# Design review: a minibinder against a tautomerase family protein

The target was a tautomerase family protein from *Paraburkholderia agricolaris*.

Target sequence: MPIVTIQVTREGSKPGNDSVTADEKAQLIAGVSQLLFDLLNKPLEATFVVIEEVDIENWGWGGLPVELYRKQQRLKPS

Starting binder sequence: SASLVDKILELLKKVLEHYKKVFGTGGDFTITIAVLDENNYRVEVIHIKLNGKLVSATVAVIMLDNGKVDPKSAKKLEKAIKEMKNQ

Structure prediction before any mutation:
Amino acid sequence: MPIVTIQVTREGSKPGNDSVTADEKAQLIAGVSQLLFDLLNKPLEATFVVIEEVDIENWGWGGLPVELYRKQQRLKPS
Amino acid sequence: SASLVDKILELLKKVLEHYKKVFGTGGDFTITIAVLDENNYRVEVIHIKLNGKLVSATVAVIMLDNGKVDPKSAKKLEKAIKEMKNQ
């Protein structure tokens, strides 16, 4: 049984969003399940998809909370 | 530009195409996709376990605006992870 876990920040995919929308989550669940069906012959009823929204302060990188890590690496807005 | 959904599904499709070539279509597997998506950059992490064993790990850092991607750092990490699996 395949299990796909998708972890994303709560900021979502668009400026001004506080979280990933319900429609985006539904599209992910359907799209992931269809890819496993099309490419790996996994039945839809055997596929599990888990989406976890993660607050930005809970993302770590380089041993730091990611917002602090970004500042130290000078990752700037365009 | 492409939506977060489109970017994740495109990434997963590429990963699964390579997975199929190496491991076939059988077995029980777990895929974890972690995406940090910011205004300025995106980090994508993909882990694939087959029968409880890590068989693939990929990290990409993508600047989302006029910044630069550091592909050397991402490739170096990806290579190191793959070498850990080839014992």

Nothing was measured experimentally; all structures and effects on binding were predicted by computation.

## 1. L16P

L16P was predicted to impair binding severely. In the starting design, the first baseline, Leu16 on the binder's first helix lay against target Leu36 and Leu39. The mutant could not be placed reliably on the target. Proline lacks a backbone NH and probably disrupted the helix.

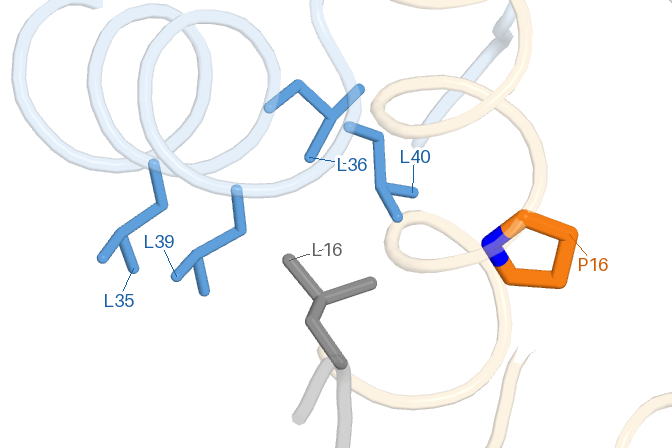
L16P overlaid on the earlier pose, with the old side chain gray, the new one orange, and target Leu35, Leu36, Leu39 and Leu40 blue. These views use one predicted model apiece and draw its polar contacts as dashes; the discussion ignores those that don't recur across predictions.

## 2. Y41W

Y41W left predicted binding essentially unchanged and was not kept. On the binder's second strand, Tyr41 touched target Trp61 and Arg70. Tryptophan preserved both contacts and also reached target Gln73, but the larger ring brought no evident advantage.

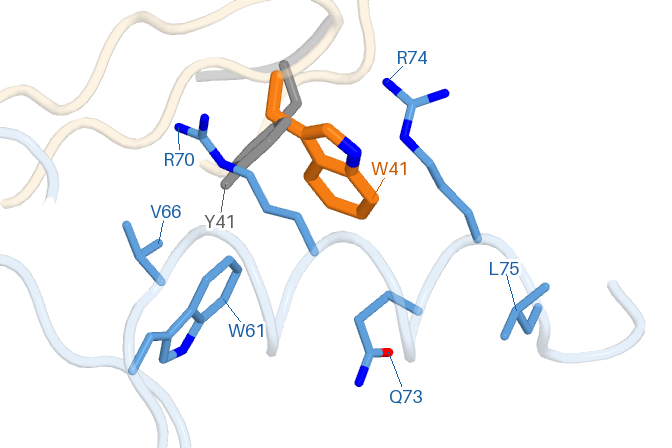
Y41W with target Trp61, Arg70 and Gln73.

## 3. L16R

For L16R, the prediction was a large impairment of binding. Where the binder's leucine had met target Leu36 and Leu39, arginine yielded no dependable model of the complex. Burying a charge among these nonpolar side chains was probably too costly.

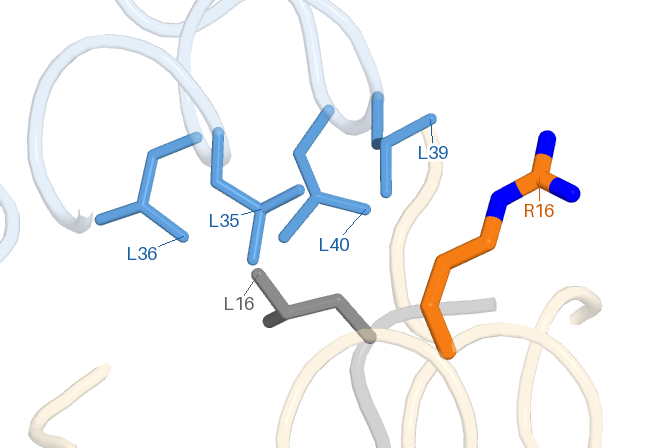
L16R with target Leu35, Leu36, Leu39 and Leu40.

## 4. L16Y

The L16Y mutant was predicted to impair binding greatly. Tyrosine touched target Leu35 and Leu40 as well as Leu36 and Leu39, but the binder shifted, separating its Leu12 from target Leu35 and its Tyr41 from target Trp61. The ring seemed too bulky for a site that leucine fitted.

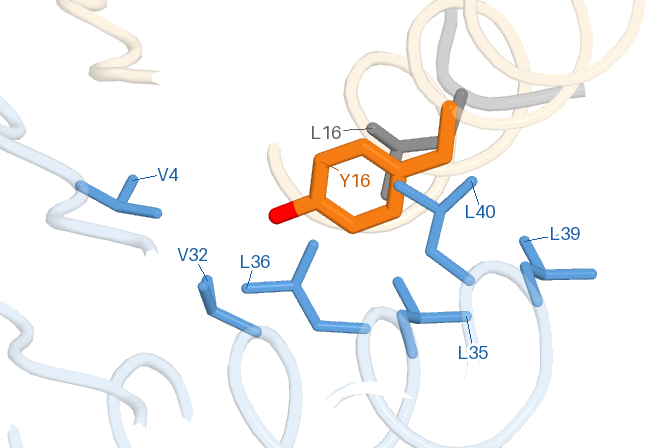
L16Y with target Val4, Val32, Leu35, Leu36, Leu39 and Leu40.

## 5. K76E

K76E was predicted to improve binding and became the baseline. Neither lysine nor glutamate at this position on the binder's second helix touched the target consistently, and the backbone hydrogen bond between binder Phe29 and target Ile3 disappeared. The contacts did not explain the gain, though reversing the charge may have helped the binder's own electrostatics.

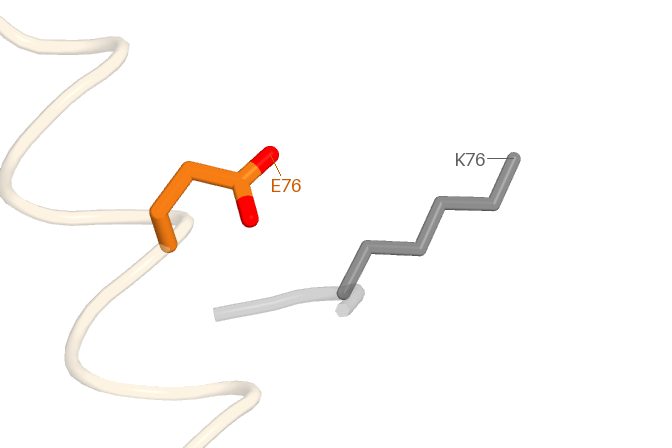
K76E, with the old binder overlaid on the new pose and no target residue near enough to show.

## 6. L36F

Predicted binding was impaired by L36F. Binder Leu36, in the loop after the first strand, rested against target Thr9, Trp59, Trp61 and Val66, and phenylalanine kept those partners. Elsewhere, binder Glu38 gained contact with target Arg70, while binder Leu4 lost target Gly12. These changes offered no clear cause, although a flat ring may have fitted less well.

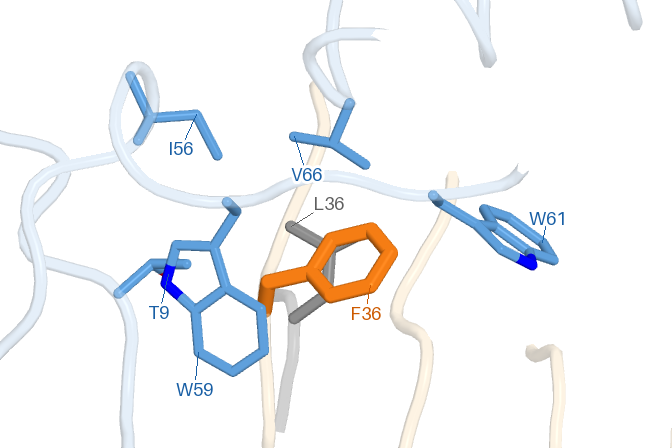
L36F with target Thr9, Trp59, Trp61 and Val66.

## 7. L36A

The L36A substitution was predicted to impair binding sharply. Of leucine's target partners, alanine reached only Trp59, and neighboring binder Val35 lost contact with target Val8. The backbone bond from binder Phe29 to target Ile3 returned, but apparently could not compensate for the hydrophobic surface left uncovered.

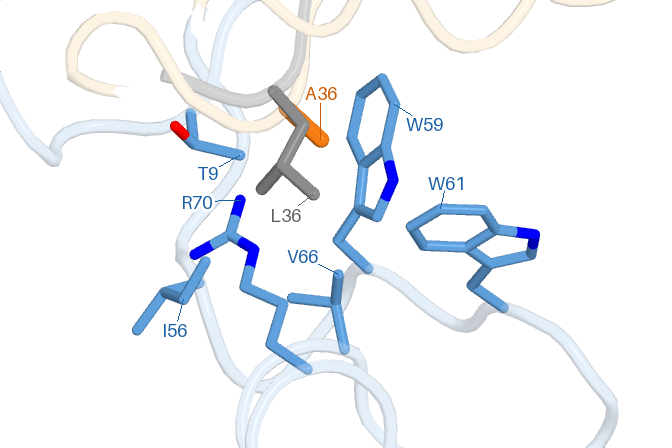
L36A with target Thr9, Trp59, Trp61 and Val66.

## 8. N39G

N39G made no appreciable difference to predicted binding, so the baseline stood. Glycine removed this binder loop residue's contact with target Pro15. Binder Glu38 also picked up target Arg70, while binder Leu36 lost target Trp61. The asparagine's contact appeared dispensable.

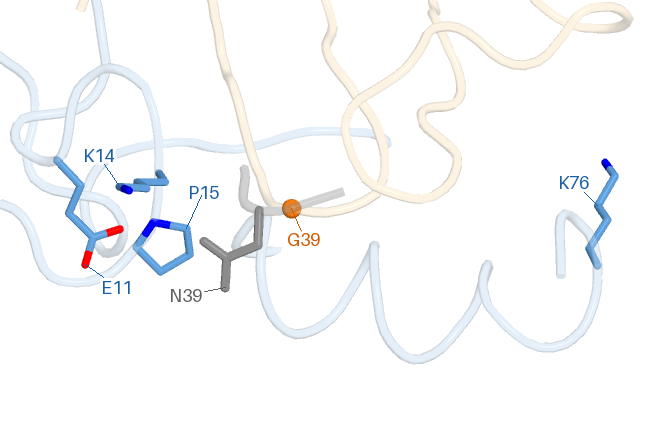
N39G with target Glu11, Lys14 and Pro15.

## 9. A34Y

With A34Y, binding was predicted to stay about the same, and the substitution was dropped. Ala34 on the binder's first strand touched target Trp59. Tyrosine added target Gln7, but binder Leu36 parted from target Trp61. There was evidently room for a ring, with gain and loss perhaps cancelling.

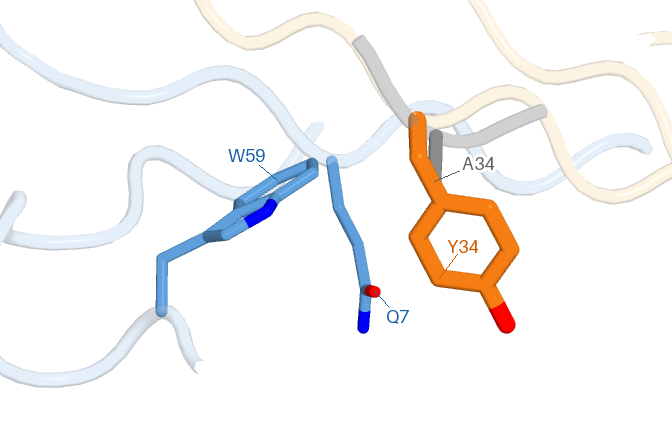
A34Y with target Gln7 and Trp59.

## 10. L36M

L36M was predicted to impair binding. Methionine retained target Thr9, Trp59 and Val66 but missed Trp61. Binder Phe29 regained its backbone bond to target Ile3, and binder Glu38 met target Arg70. Although still hydrophobic, the flexible, unbranched chain may have filled the site less snugly than leucine.

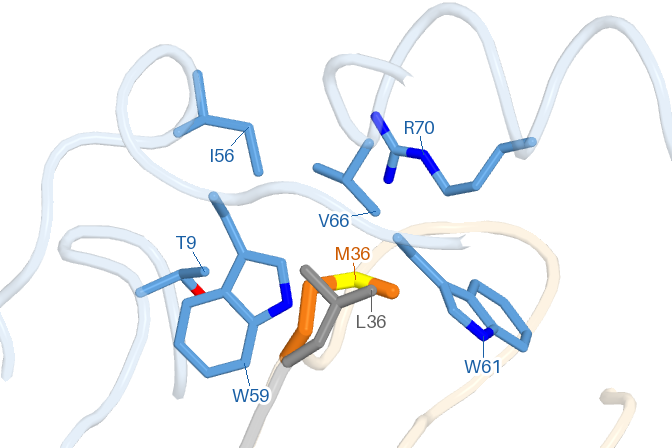
L36M with target Thr9, Trp59, Trp61 and Val66.

## 11. L36K

L36K brought a severe predicted impairment of binding. Lysine kept target Thr9, Trp59 and Val66 and exchanged Trp61 for Ile56, while the bond between binder Phe29 and target Ile3 reappeared. Since the side chain still reached the patch, the likely penalty was placing a charge in largely nonpolar surroundings.

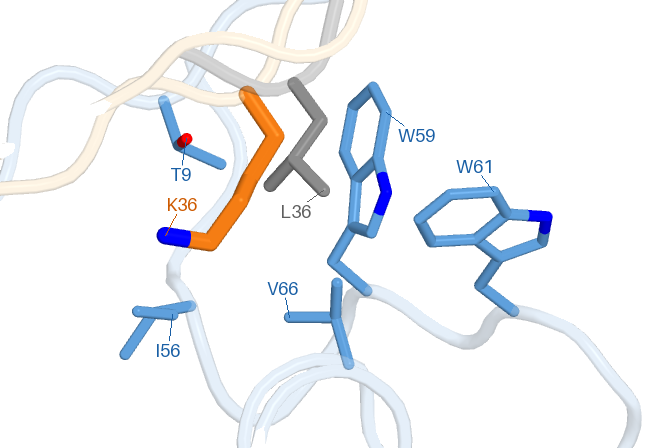
L36K with target Thr9, Ile56, Trp59, Trp61 and Val66.

## 12. K72L

K72L was predicted to be roughly neutral for binding and was not carried forward. Neither side chain at this site on the binder's second helix made lasting contact with the target. Farther away, binder Ile31 gained target Leu36, and binder Asp28 lost its hydrogen bond to the backbone of target Met1.

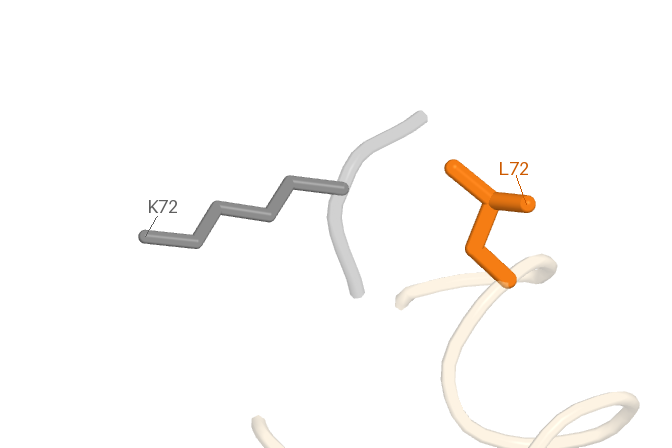
K72L, with the old binder superimposed on the new pose and no target residue within drawing range.

## 13. F29K

F29K impaired predicted binding. At the start of the binder's first strand, Phe29 nestled among target Pro2, Leu36, Leu40 and Lys42. Lysine stayed packed only against Leu40 and brought its positive charge near target Lys42. Lost packing and repulsion probably outweighed a new contact between binder Leu16 and target Leu35.

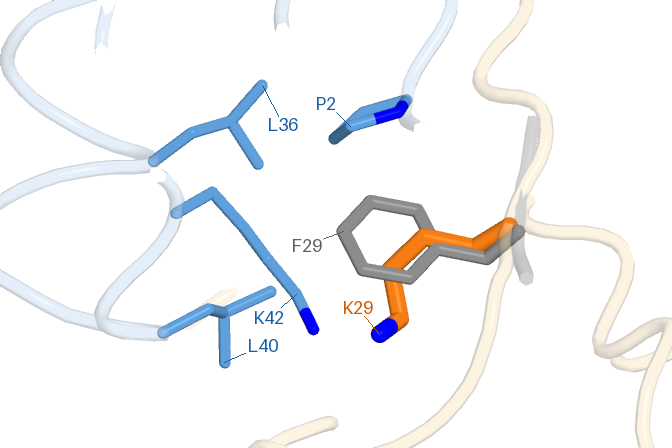
F29K with target Pro2, Leu36, Leu40 and Lys42.

## 14. K72D

The K72D substitution was predicted to impair binding. Like lysine, aspartate had no persistent target partner. Binder Leu36 lost target Trp61, but neutral mutants had lost that contact too, making it a poor explanation. Because leucine was tolerated at position 72, aspartate's weak tendency to form helices was a more plausible cause than removal of the positive charge.

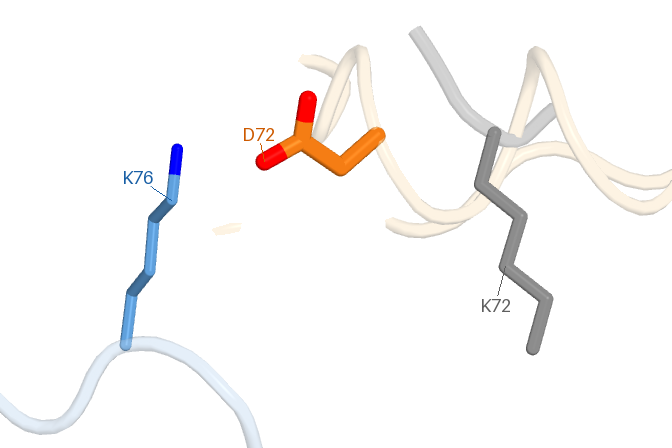
K72D with target Lys76, the old binder overlaid on the new pose.

## 15. L36V

With L36V, binding was predicted to be impaired. Valine held target Thr9 and Trp59 but fell short of Trp61 and Val66, although binder Phe29 again bonded to target Ile3. Across this position, the other sizeable hydrophobic residues cost less than alanine or lysine, suggesting that nonpolar bulk mattered most and leucine's shape refined the fit.

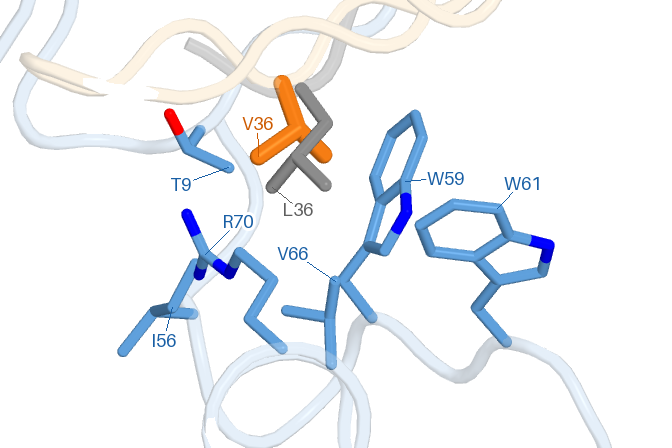
L36V with target Thr9, Trp59, Trp61 and Val66.

## 16. T25L

T25L was predicted to impair binding. In the loop after the binder's first helix, Thr25 touched target Leu40 and hydrogen-bonded through its backbone to target Lys42. Leucine kept only the Leu40 contact, and binder Lys20 lost its bond to the backbone of target Leu39. Binder Leu4 gained target Val20, but the larger side chain probably disturbed the loop geometry supporting those bonds.

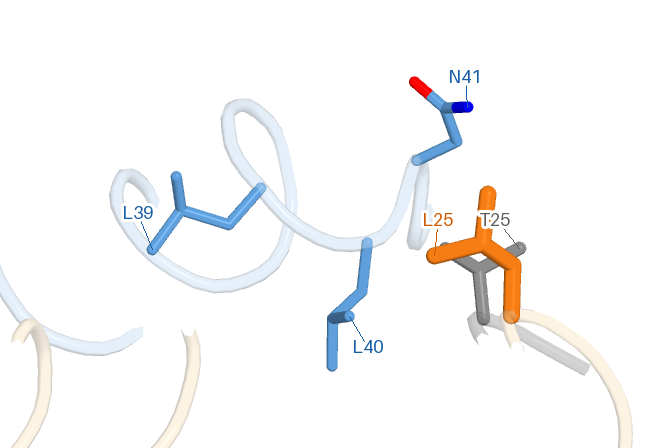
T25L with target Leu39, Leu40 and Asn41.

## 17. A60P

A60P was predicted to improve binding and was kept. Neither alanine nor proline on the binder's third strand engaged the target steadily. New contacts joined binder Ile8, Leu16 and Thr32 to target Ile6, Leu35 and Thr5, respectively, while binder Phe29, Ile31 and Ile33 lost target Lys42, Val4 and Ile6. Proline may have adjusted the fold and its seating, but this exchange did not establish the cause.

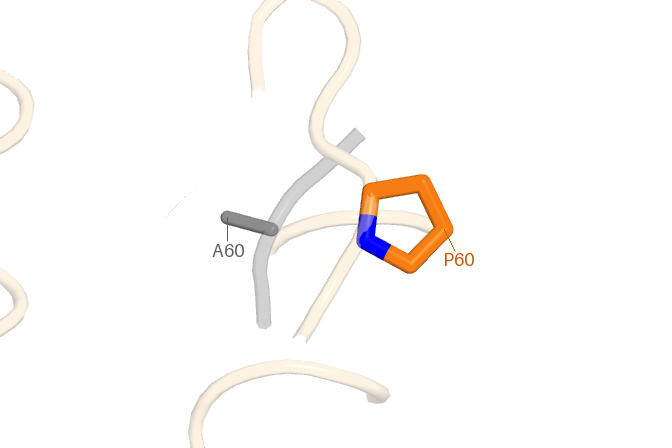
A60P, with the old binder overlaid on the new pose and no target residue close enough to appear.

## The final design

The best design carried K76E+A60P. It was predicted to bind far better than the starting design, with a confidently modelled interface.

Final binder sequence: SASLVDKILELLKKVLEHYKKVFGTGGDFTITIAVLDENNYRVEVIHIKLNGKLVSATVPVIMLDNGKVDPKSAKELEKAIKEMKNQ

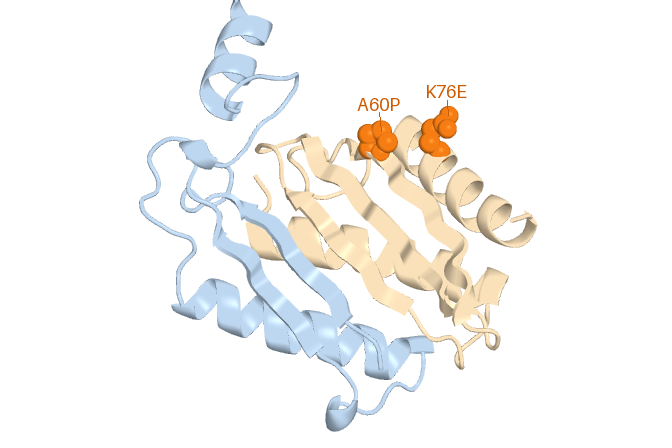
The final complex, with the target pale blue, the binder pale orange, and the K76E+A60P side chains as orange spheres.

## What the target wanted from a binder

The predictions favored a helix and a strand working together. On the binder's first helix, nonpolar Val5, Ile8, Leu9, Leu12 and Leu16 covered the target's leucine-rich helix. On the strand, binder Ile31, Ile33 and Val35 formed backbone hydrogen bonds along target Ile3, Thr5 and Gln7, extending the target's sheet.

Among the side chains tested, the models preferred leucine at binder position 16, against target Leu36 and Leu39, and leucine at binder position 36, against target Trp59 and Trp61. They also favored a hydrophobic ring over lysine at binder position 29, and threonine over leucine at 25, where the loop bonded to target Lys42.

The predictions argued most strongly against proline, arginine or tyrosine at binder position 16 and a tiny or positively charged side chain at 36, and also disfavored aspartate in the helix at 72. Larger side chains at 34 and 41 added contacts without benefit. Both predicted gains, binder Glu76 and Pro60, lay outside the direct interface, which favored preserving the hydrophobic anchors while varying the scaffold behind them.